Client: What is the target, and where does the binder sit?

Consultant: It is a PBP domain-containing protein from an Acidobacteriota bacterium. Two binder helices lie against a site made mostly of loops, with a little helix. The structures are modelled, and every effect on binding is a computed judgement of the predicted interface, not a measurement.

Client: Here is the target sequence: MRMRFTICALAFFFATLTPCFAHHTAVIVNKDNAVANVTSAQLTKIIRGEVKKWADGKNVILVLHKDSAGEREALERLNKMSPGEWTGFAIAHKDTIIFVDTDADVIKAVQAEPGALGLIEVRSIDNSVSVIRVDSKLPMEVGYLPH

And the starting 65-residue minibinder: SERIKEELEEILYRILQKLQKILDRILKRNKGRESRRIFQEMLHLLFRIYFAAEDAIEELAEAAA

Predicted complex (target, then binder):
């Protein structure tokens, strides 16, 4: 009896939590990139174009899916930008960022460029790229990307 | 039925989080390039299973509506 009550209480507690985002975003890198973890501060610098090279000397290349709401929201939180500020940022950096039309194209670009880093929905990830930790967390863990 | 779908998805999500942590703990004990590659393959497989189950739950919830 107590086990059933405990299970029901947990289920009810989780059902009353705020709705989670339908989108879970992960940071992916080329499989030849040895990086396994970045801090959210390092990730913000990479996204802002402030980090030019990985530790092994490969050029940092940012790949973004220009129409992804989940990716846009993750980037806005990392950079602490409003939607209008994000639009201006994207325009100012269009020469230093690879913009693609689909999550499949993000994967292709990250797979093709040894120094590439991209943001993608977890649902879209496959074995051709490597998922990295942010602040030592894996995707789907609480706190993987800032809120 | 929408409430039932949400409850099942929350349970599935919690299970995924626990499996990710177990996988990460196992692979931290086995450092090296081969262990990192195997970890990535297992992590990607775990995500595919999770989303296949989530899709099945969504279909069941729609059928019940």
């Amino acid at each position: 009896m107590r086990m059933r009550f405990t299970i029901c209480a947990l289920a009810f507690f989780f059902a009353t939590l705020t709705p989670c985002f339908a989108h879970h975003t992960a940071v992916i890198v080329n499989k030849d990139n040895a990086v396994a973890n970045v801090t959210s501060a390092q990730l913000t610098k990479i996204i802002r174009g402030e980090v030019k090279k990985w530790a092994d000397g490969k050029n940092v290349i940012l790949v973004l899916h220009k129409d992804s709401a989940g990716e846009r929201e993750a980037l806005e939180r990392l950079n602490k930008m409003s939607p209008g500020e994000w639009t201006g940022f994207a325009i100012a950096h269009k020469d230093t960022i690879i913009f693609v039309d689909t999550d499949a194209d993000v994967i292709k670009a990250v797979q093709a460029e040894p120094g590439a880093l991209g943001l993608i929905e977890v649902r879209s990830i496959d074995n051709s790229v490597s998922v990295i930790r942010v602040d030592s967390k894996l995707p789907m863990e609480v706190g993987y990307l800032p809120h | 039925s929408e409430r039932i779908k949400e409850e099942l998805e929350e349970i599935l999500y919690r299970i995924l989080q626990k499996l990710q942590k177990i996988l990460d703990r196992i692979l931290k004990r086995n450092k090296g390039r081969e262990s990192r590659r195997i970890f990535q393959e297992m992590l990607h497989l775990l995500f595919r299973i999770y989303f296949a189950a989530e899709d099945a739950i969504e279909e069941l919830a729609e059928a019940a509506a």

Each trial is compared with the parent, the best design so far. What do E7→L and Y13→W do?

Consultant: They are predicted to be tolerated, with no real gain, so the parent stays. Binder position 7 makes no lasting contact either way. On helix 1, Y13 packs against target M140 and hydrogen-bonds to its backbone. Tryptophan loses that bond but keeps the packing and reaches target H24, which may compensate.

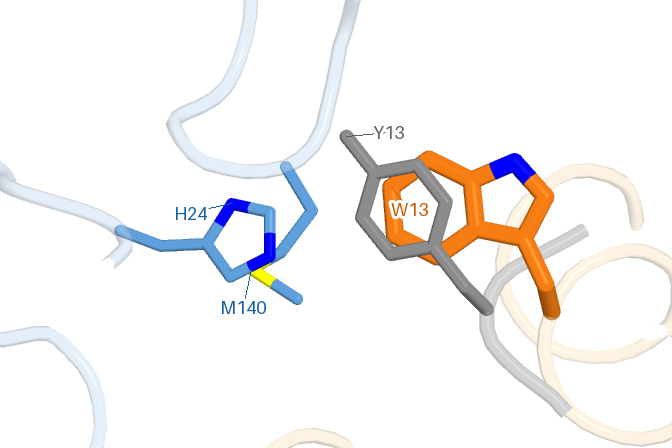
Y13→W beside target H24 and M140, with the old side chain gray, the new one orange and target residues blue. These views use one predicted model apiece and draw its polar contacts as dashes; the discussion ignores those that don't recur across predictions.

Client: What about K21→L with L43→A?

Consultant: Predicted affinity decreases sharply, and the model cannot place the binder reliably. K21 only grazes target E141, whereas L43 on helix 2 rests against target V131. Alanine probably leaves a gap in that hydrophobic contact, though the two effects cannot be separated.

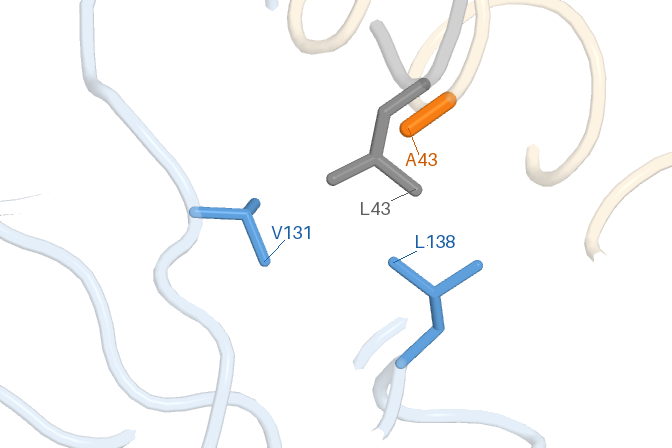
L43→A with target V131 and L138.

Client: And H44→P with F47→M?

Consultant: This variant is predicted to bind worse, with an uncertain pose. H44 lies along target I125, D126 and N127, hydrogen-bonding to N127, while F47 covers target V122 and P139. Proline tends to disrupt helices and methionine lacks the flat ring, so either could be responsible.

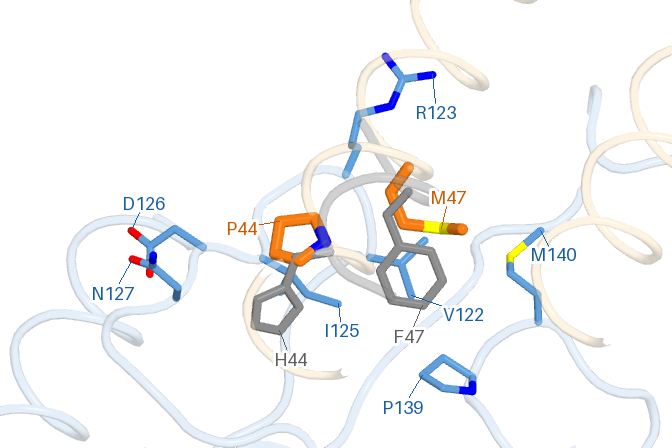
H44→P and F47→M with target V122, R123, I125, D126, N127, P139 and M140.

Client: Does I38→R matter?

Consultant: Predicted affinity is about the same, and the parent is kept. Neither side chain at this helix 2 position engages the target steadily, which probably explains why a charge is accepted.

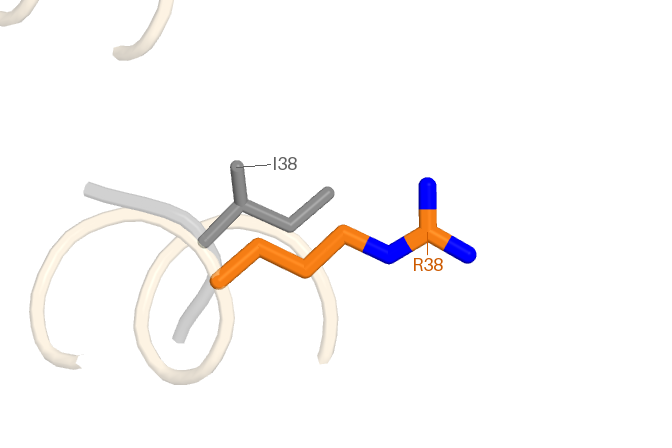
I38→R, with no target residue near enough to draw.

Client: How do R14→E and D24→T fare?

Consultant: The pair is predicted to be advantageous and becomes the parent. Position 14 has no stable contact before or after. D24 forms a salt bridge with target R133, while threonine only brushes target R133 and L138. Elsewhere, binder Q20 gains a hydrogen bond to the target M140 backbone and packing against target E141, and binder L43 reaches target L138. A closer fit may outweigh the lost salt bridge, but neither substitution can be credited alone.

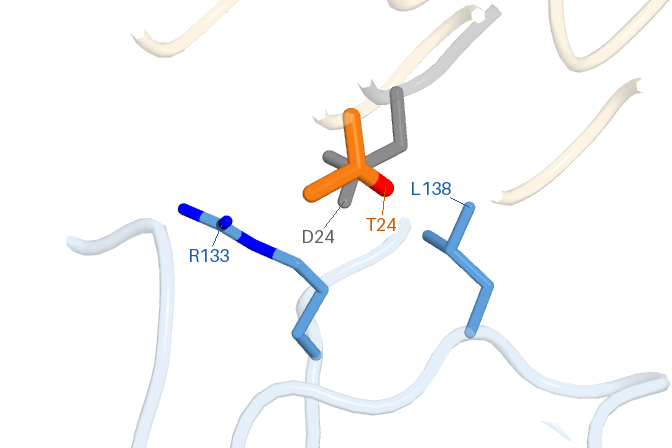
D24→T with target R133 and L138.

Client: What happens with L16→F and F51→D?

Consultant: The design is predicted to bind far more weakly, with no dependable pose. L16 touches target M140, and F51 spans target V122, R123 and M140. Aspartate puts a charge against a largely hydrophobic patch, and phenylalanine may crowd position 16. Both could contribute.

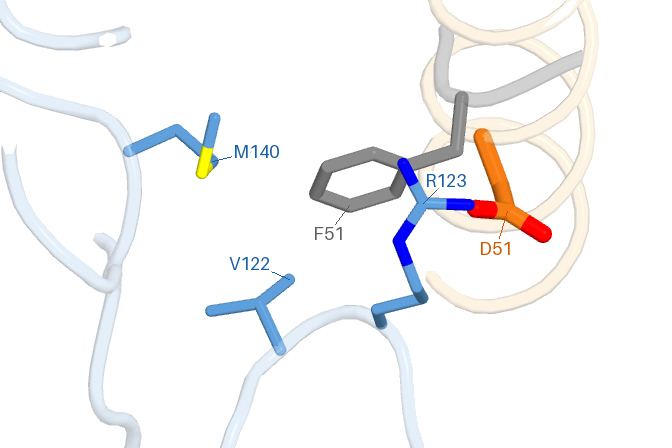
F51→D laid onto the parent's pose, with target V122, R123 and M140.

Client: And K21→I with F51→Y?

Consultant: Predicted affinity decreases. Isoleucine gives up the faint contact with target E141. Tyrosine still meets target V122 and R123 but loses M140, against which binder Y13 now packs. The added hydroxyl may displace the ring, although the substitution at 21 could also matter.

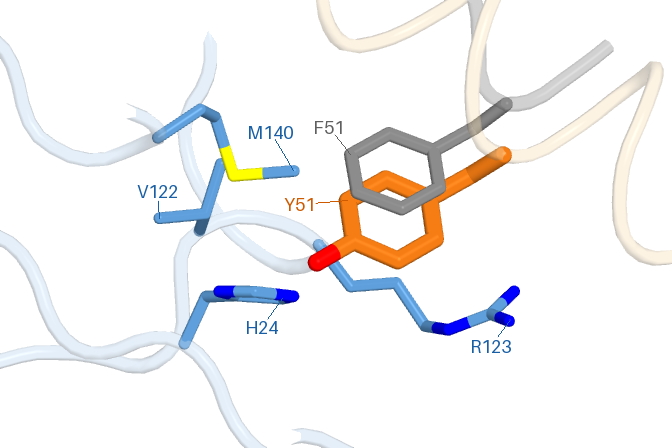
F51→Y with target H24, V122, R123 and M140.

Client: What does F47→Y do alone?

Consultant: It is predicted to bind more tightly and is carried forward. The ring keeps target V122, P139 and M140, adds I125, and gains a hydrogen bond to the M140 backbone. Binder T24 also bonds to target R133, while binder Y13 loses its bond to M140. Tyrosine seems suited to a spot where hydrophobic side chains adjoin accessible loop backbone.

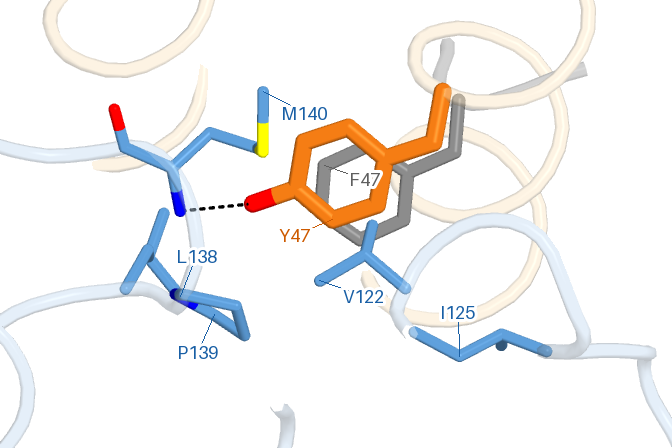
F47→Y with target V122, I125, L138, P139 and M140.

Client: How about H44→T?

Consultant: It is predicted to be tolerated without improving on the parent, so histidine stays. Threonine loses a hydrogen bond to the target I125 backbone but retains the bond to N127 and the packing along I125, D126 and N127. A small polar side chain apparently suffices.

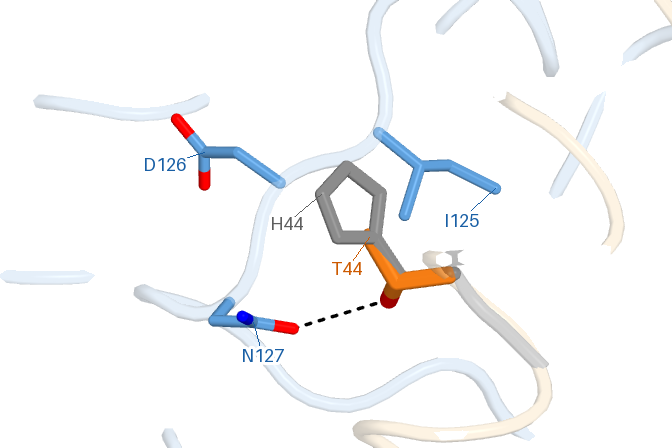
H44→T with target I125, D126 and N127.

Client: What comes of Q17→L and Q20→M?

Consultant: Predicted affinity increases, making this the new parent. Both glutamines on helix 1 hydrogen-bond to the target M140 backbone. Their replacements cannot, but L17 packs against target E141, and M20 keeps target L138 and E141 while losing M140. Binder Y13 regains its bond to M140 and packs there, and binder Y47 shifts its bond to the target P139 backbone. The pair may help by supplying nonpolar cover and leaving the backbone to the tyrosines.

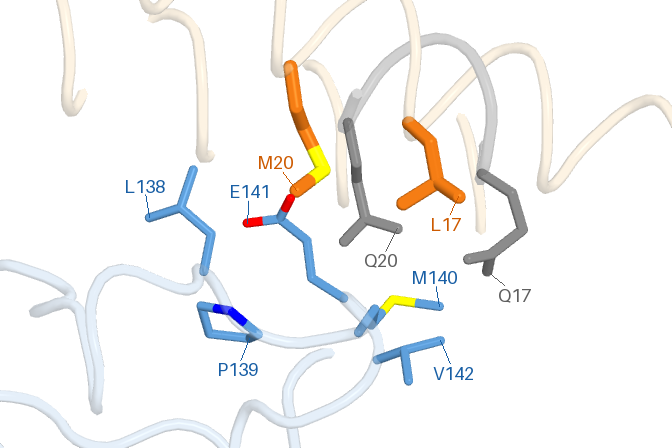
Q17→L and Q20→M with target L138, P139, M140, E141 and V142.

Client: And R33→E with R48→K?

Consultant: Predicted binding hardly changes, so neither is adopted. R33 loses its salt bridge with target D32, position 48 has no steady contact either way, and binder H44 adds packing on target N127. That salt bridge appears dispensable.

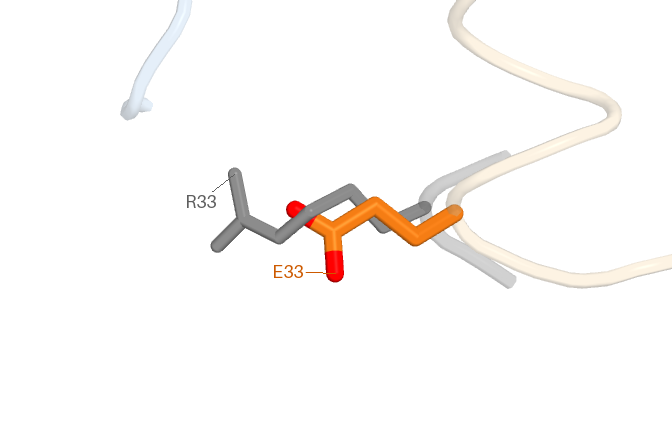
R33→E with the parent laid onto the new pose and no target residue near enough to draw.

Client: What about H44→R with F51→E?

Consultant: They are predicted to be severely damaging, leaving the pose unresolved. In the parent, H44 hydrogen-bonds to target D126 and N127, and F51 contacts target H24, V122, R123 and M140. Arginine may be too long for its spot. As in the aspartate trial, an acid at 51 seems a poor replacement for a ring despite the nearby target R123, though neither acid is tested alone.

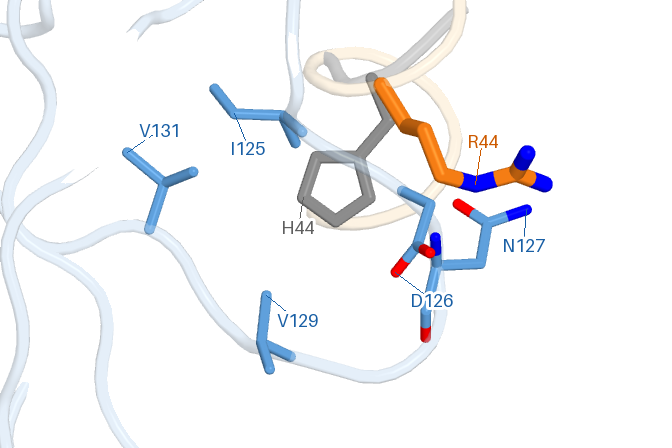
H44→R laid onto the parent's pose, with target I125, D126, N127, V129 and V131.

Client: How do Y13→D and Y50→M turn out?

Consultant: The variant is predicted to bind much worse and has no trustworthy placement. Both tyrosines pack against target M140, and Y13 also bonds to its backbone. Removing both rings probably uncovers that methionine, and aspartate brings a negative charge toward target E141.

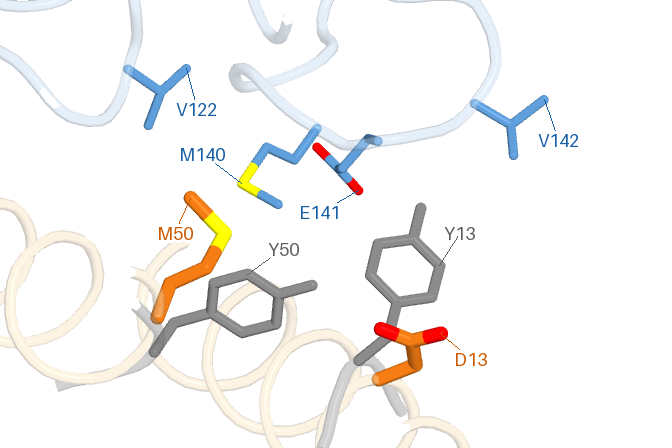
Y13→D and Y50→M laid onto the parent's pose, with target V122, M140, E141 and V142.

Client: And L17→M with Y47→L?

Consultant: Weaker binding is predicted. M17 keeps target E141 and adds M140, but L47 retains only target V122, losing I125, P139, M140 and the backbone hydrogen bond. Binder M20 also leaves target E141 and binder T24 loses its bond to target R133, though binder H44 gains packing on target N127. Losing the ring is the likelier cause.

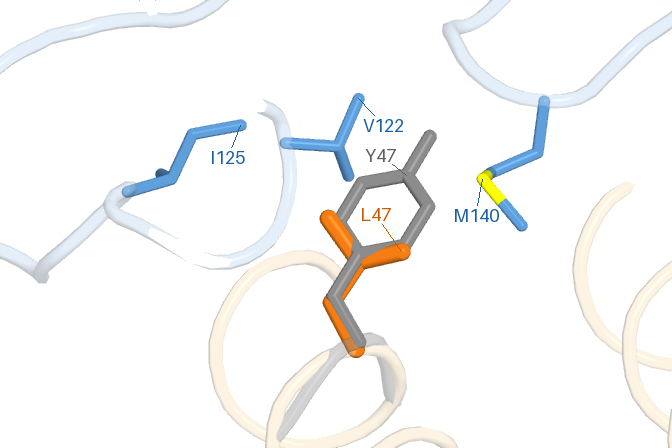
Y47→L with the parent laid onto the new pose, beside target V122, I125 and M140.

Client: What does L16→F do by itself?

Consultant: It is predicted to be damaging. Phenylalanine touches target M140 just as leucine does, and binder H44 adds packing on target N127, so the contacts do not explain the decline. The ring may simply fit less well.

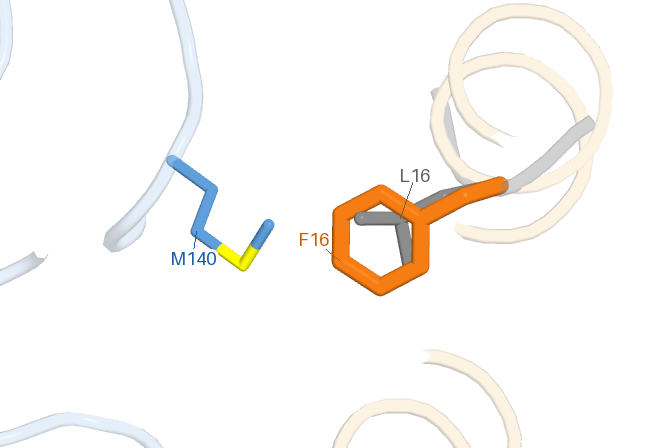
L16→F with the parent laid onto the new pose, beside target M140.

Client: And L16→K with D55→L?

Consultant: Predicted affinity drops steeply, and no reliable pose emerges. Lysine puts a charge where leucine meets target M140, while leucine at 55 cannot form the aspartate's salt bridge with target R123. Each is a plausible mismatch.

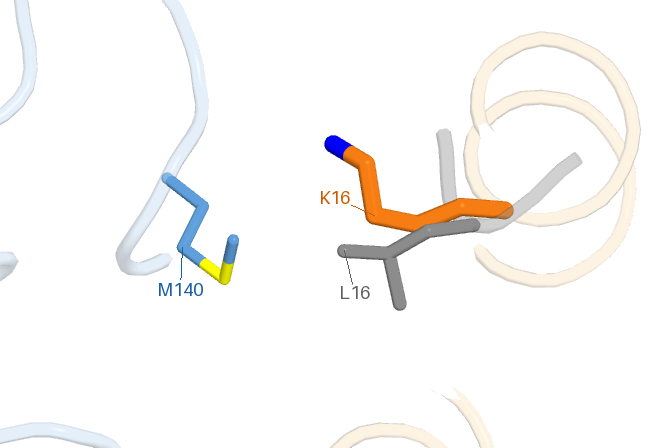
L16→K with target M140.

Client: What about M20→F with F39→L?

Consultant: This design is predicted to bind far worse. F20 keeps target L138 and E141, but L39 no longer reaches L138, and binder L43 loses target V131. Binder Q40 gains packing on V131, and binder H44 adds contacts with target N127. The bulk at 20 and the shorter reach at 39 may together unsettle the hydrophobic packing.

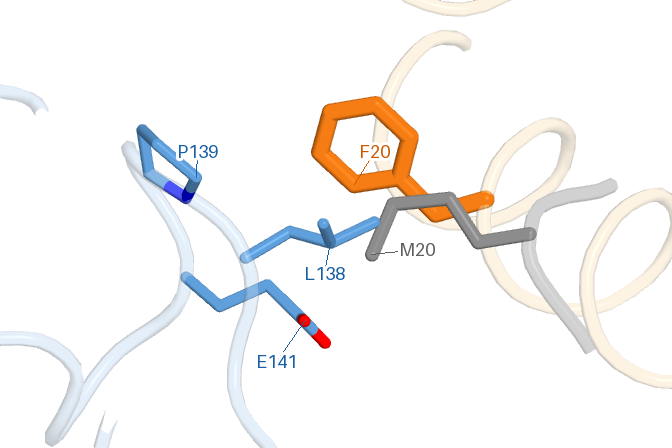
M20→F with target L138, P139 and E141.

Client: How do E9→L and K31→P fare?

Consultant: The pair is predicted to bind better and is kept. Neither position contacts the target steadily, before or after, although binder E54 gains a salt bridge with target R123. Leucine might stabilize helix 1 and proline might stiffen the connecting loop, but the contacts offer no direct explanation.

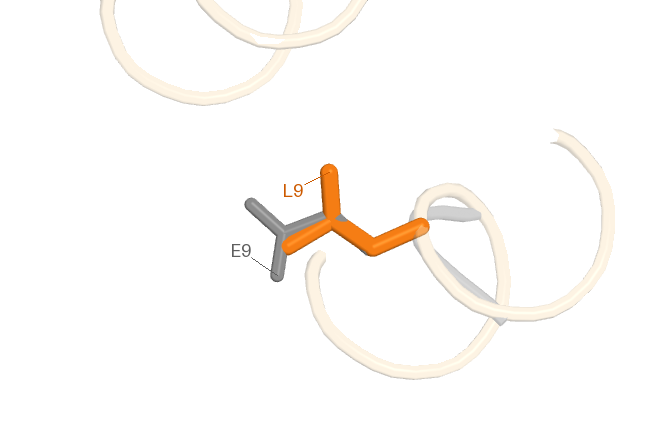
E9→L with the parent laid onto the new pose and no target residue near enough to draw.

Client: Which design is best overall?

Consultant: The one carrying E9→L, R14→E, Q17→L, Q20→M, D24→T, K31→P and F47→Y. It is predicted to bind far better than the start, with a confidently modelled interface.

Its sequence is: SERIKEELLEILYEILLKLMKILTRILKRNPGRESRRIFQEMLHLLYRIYFAAEDAIEELAEAAA

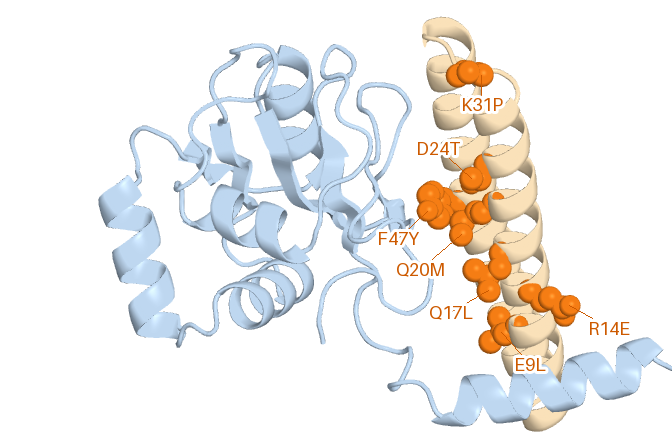
The final complex, with the target pale blue, the binder pale orange and side chains that differ from the start as orange spheres.

Client: So what does this target want from a binder?

Consultant: The predictions favor hydrophobic cover around target M140, supplied by binder Y13, L16, Y47, Y50 and F51. Position 47 has the clearest evidence: tyrosine both packs and hydrogen-bonds to the loop backbone. Position 13 accepts tyrosine or tryptophan, 16 prefers leucine to phenylalanine, and 51 appears best as phenylalanine.

Alongside, they favor binder L17 and M20 against target E141 and L138, with F39 and L43 covering target L138 and V131. Polar contacts complete the site: binder T24 to target R133, Q40 to the target V131 backbone, histidine or threonine at 44 to target N127, and E54 and D55 to target R123.

They disfavor charges at binder positions 13, 16 and 51, smaller side chains at 39, 43 and 47, and proline or arginine at 44. Those warnings come from paired substitutions, so each is less certain individually.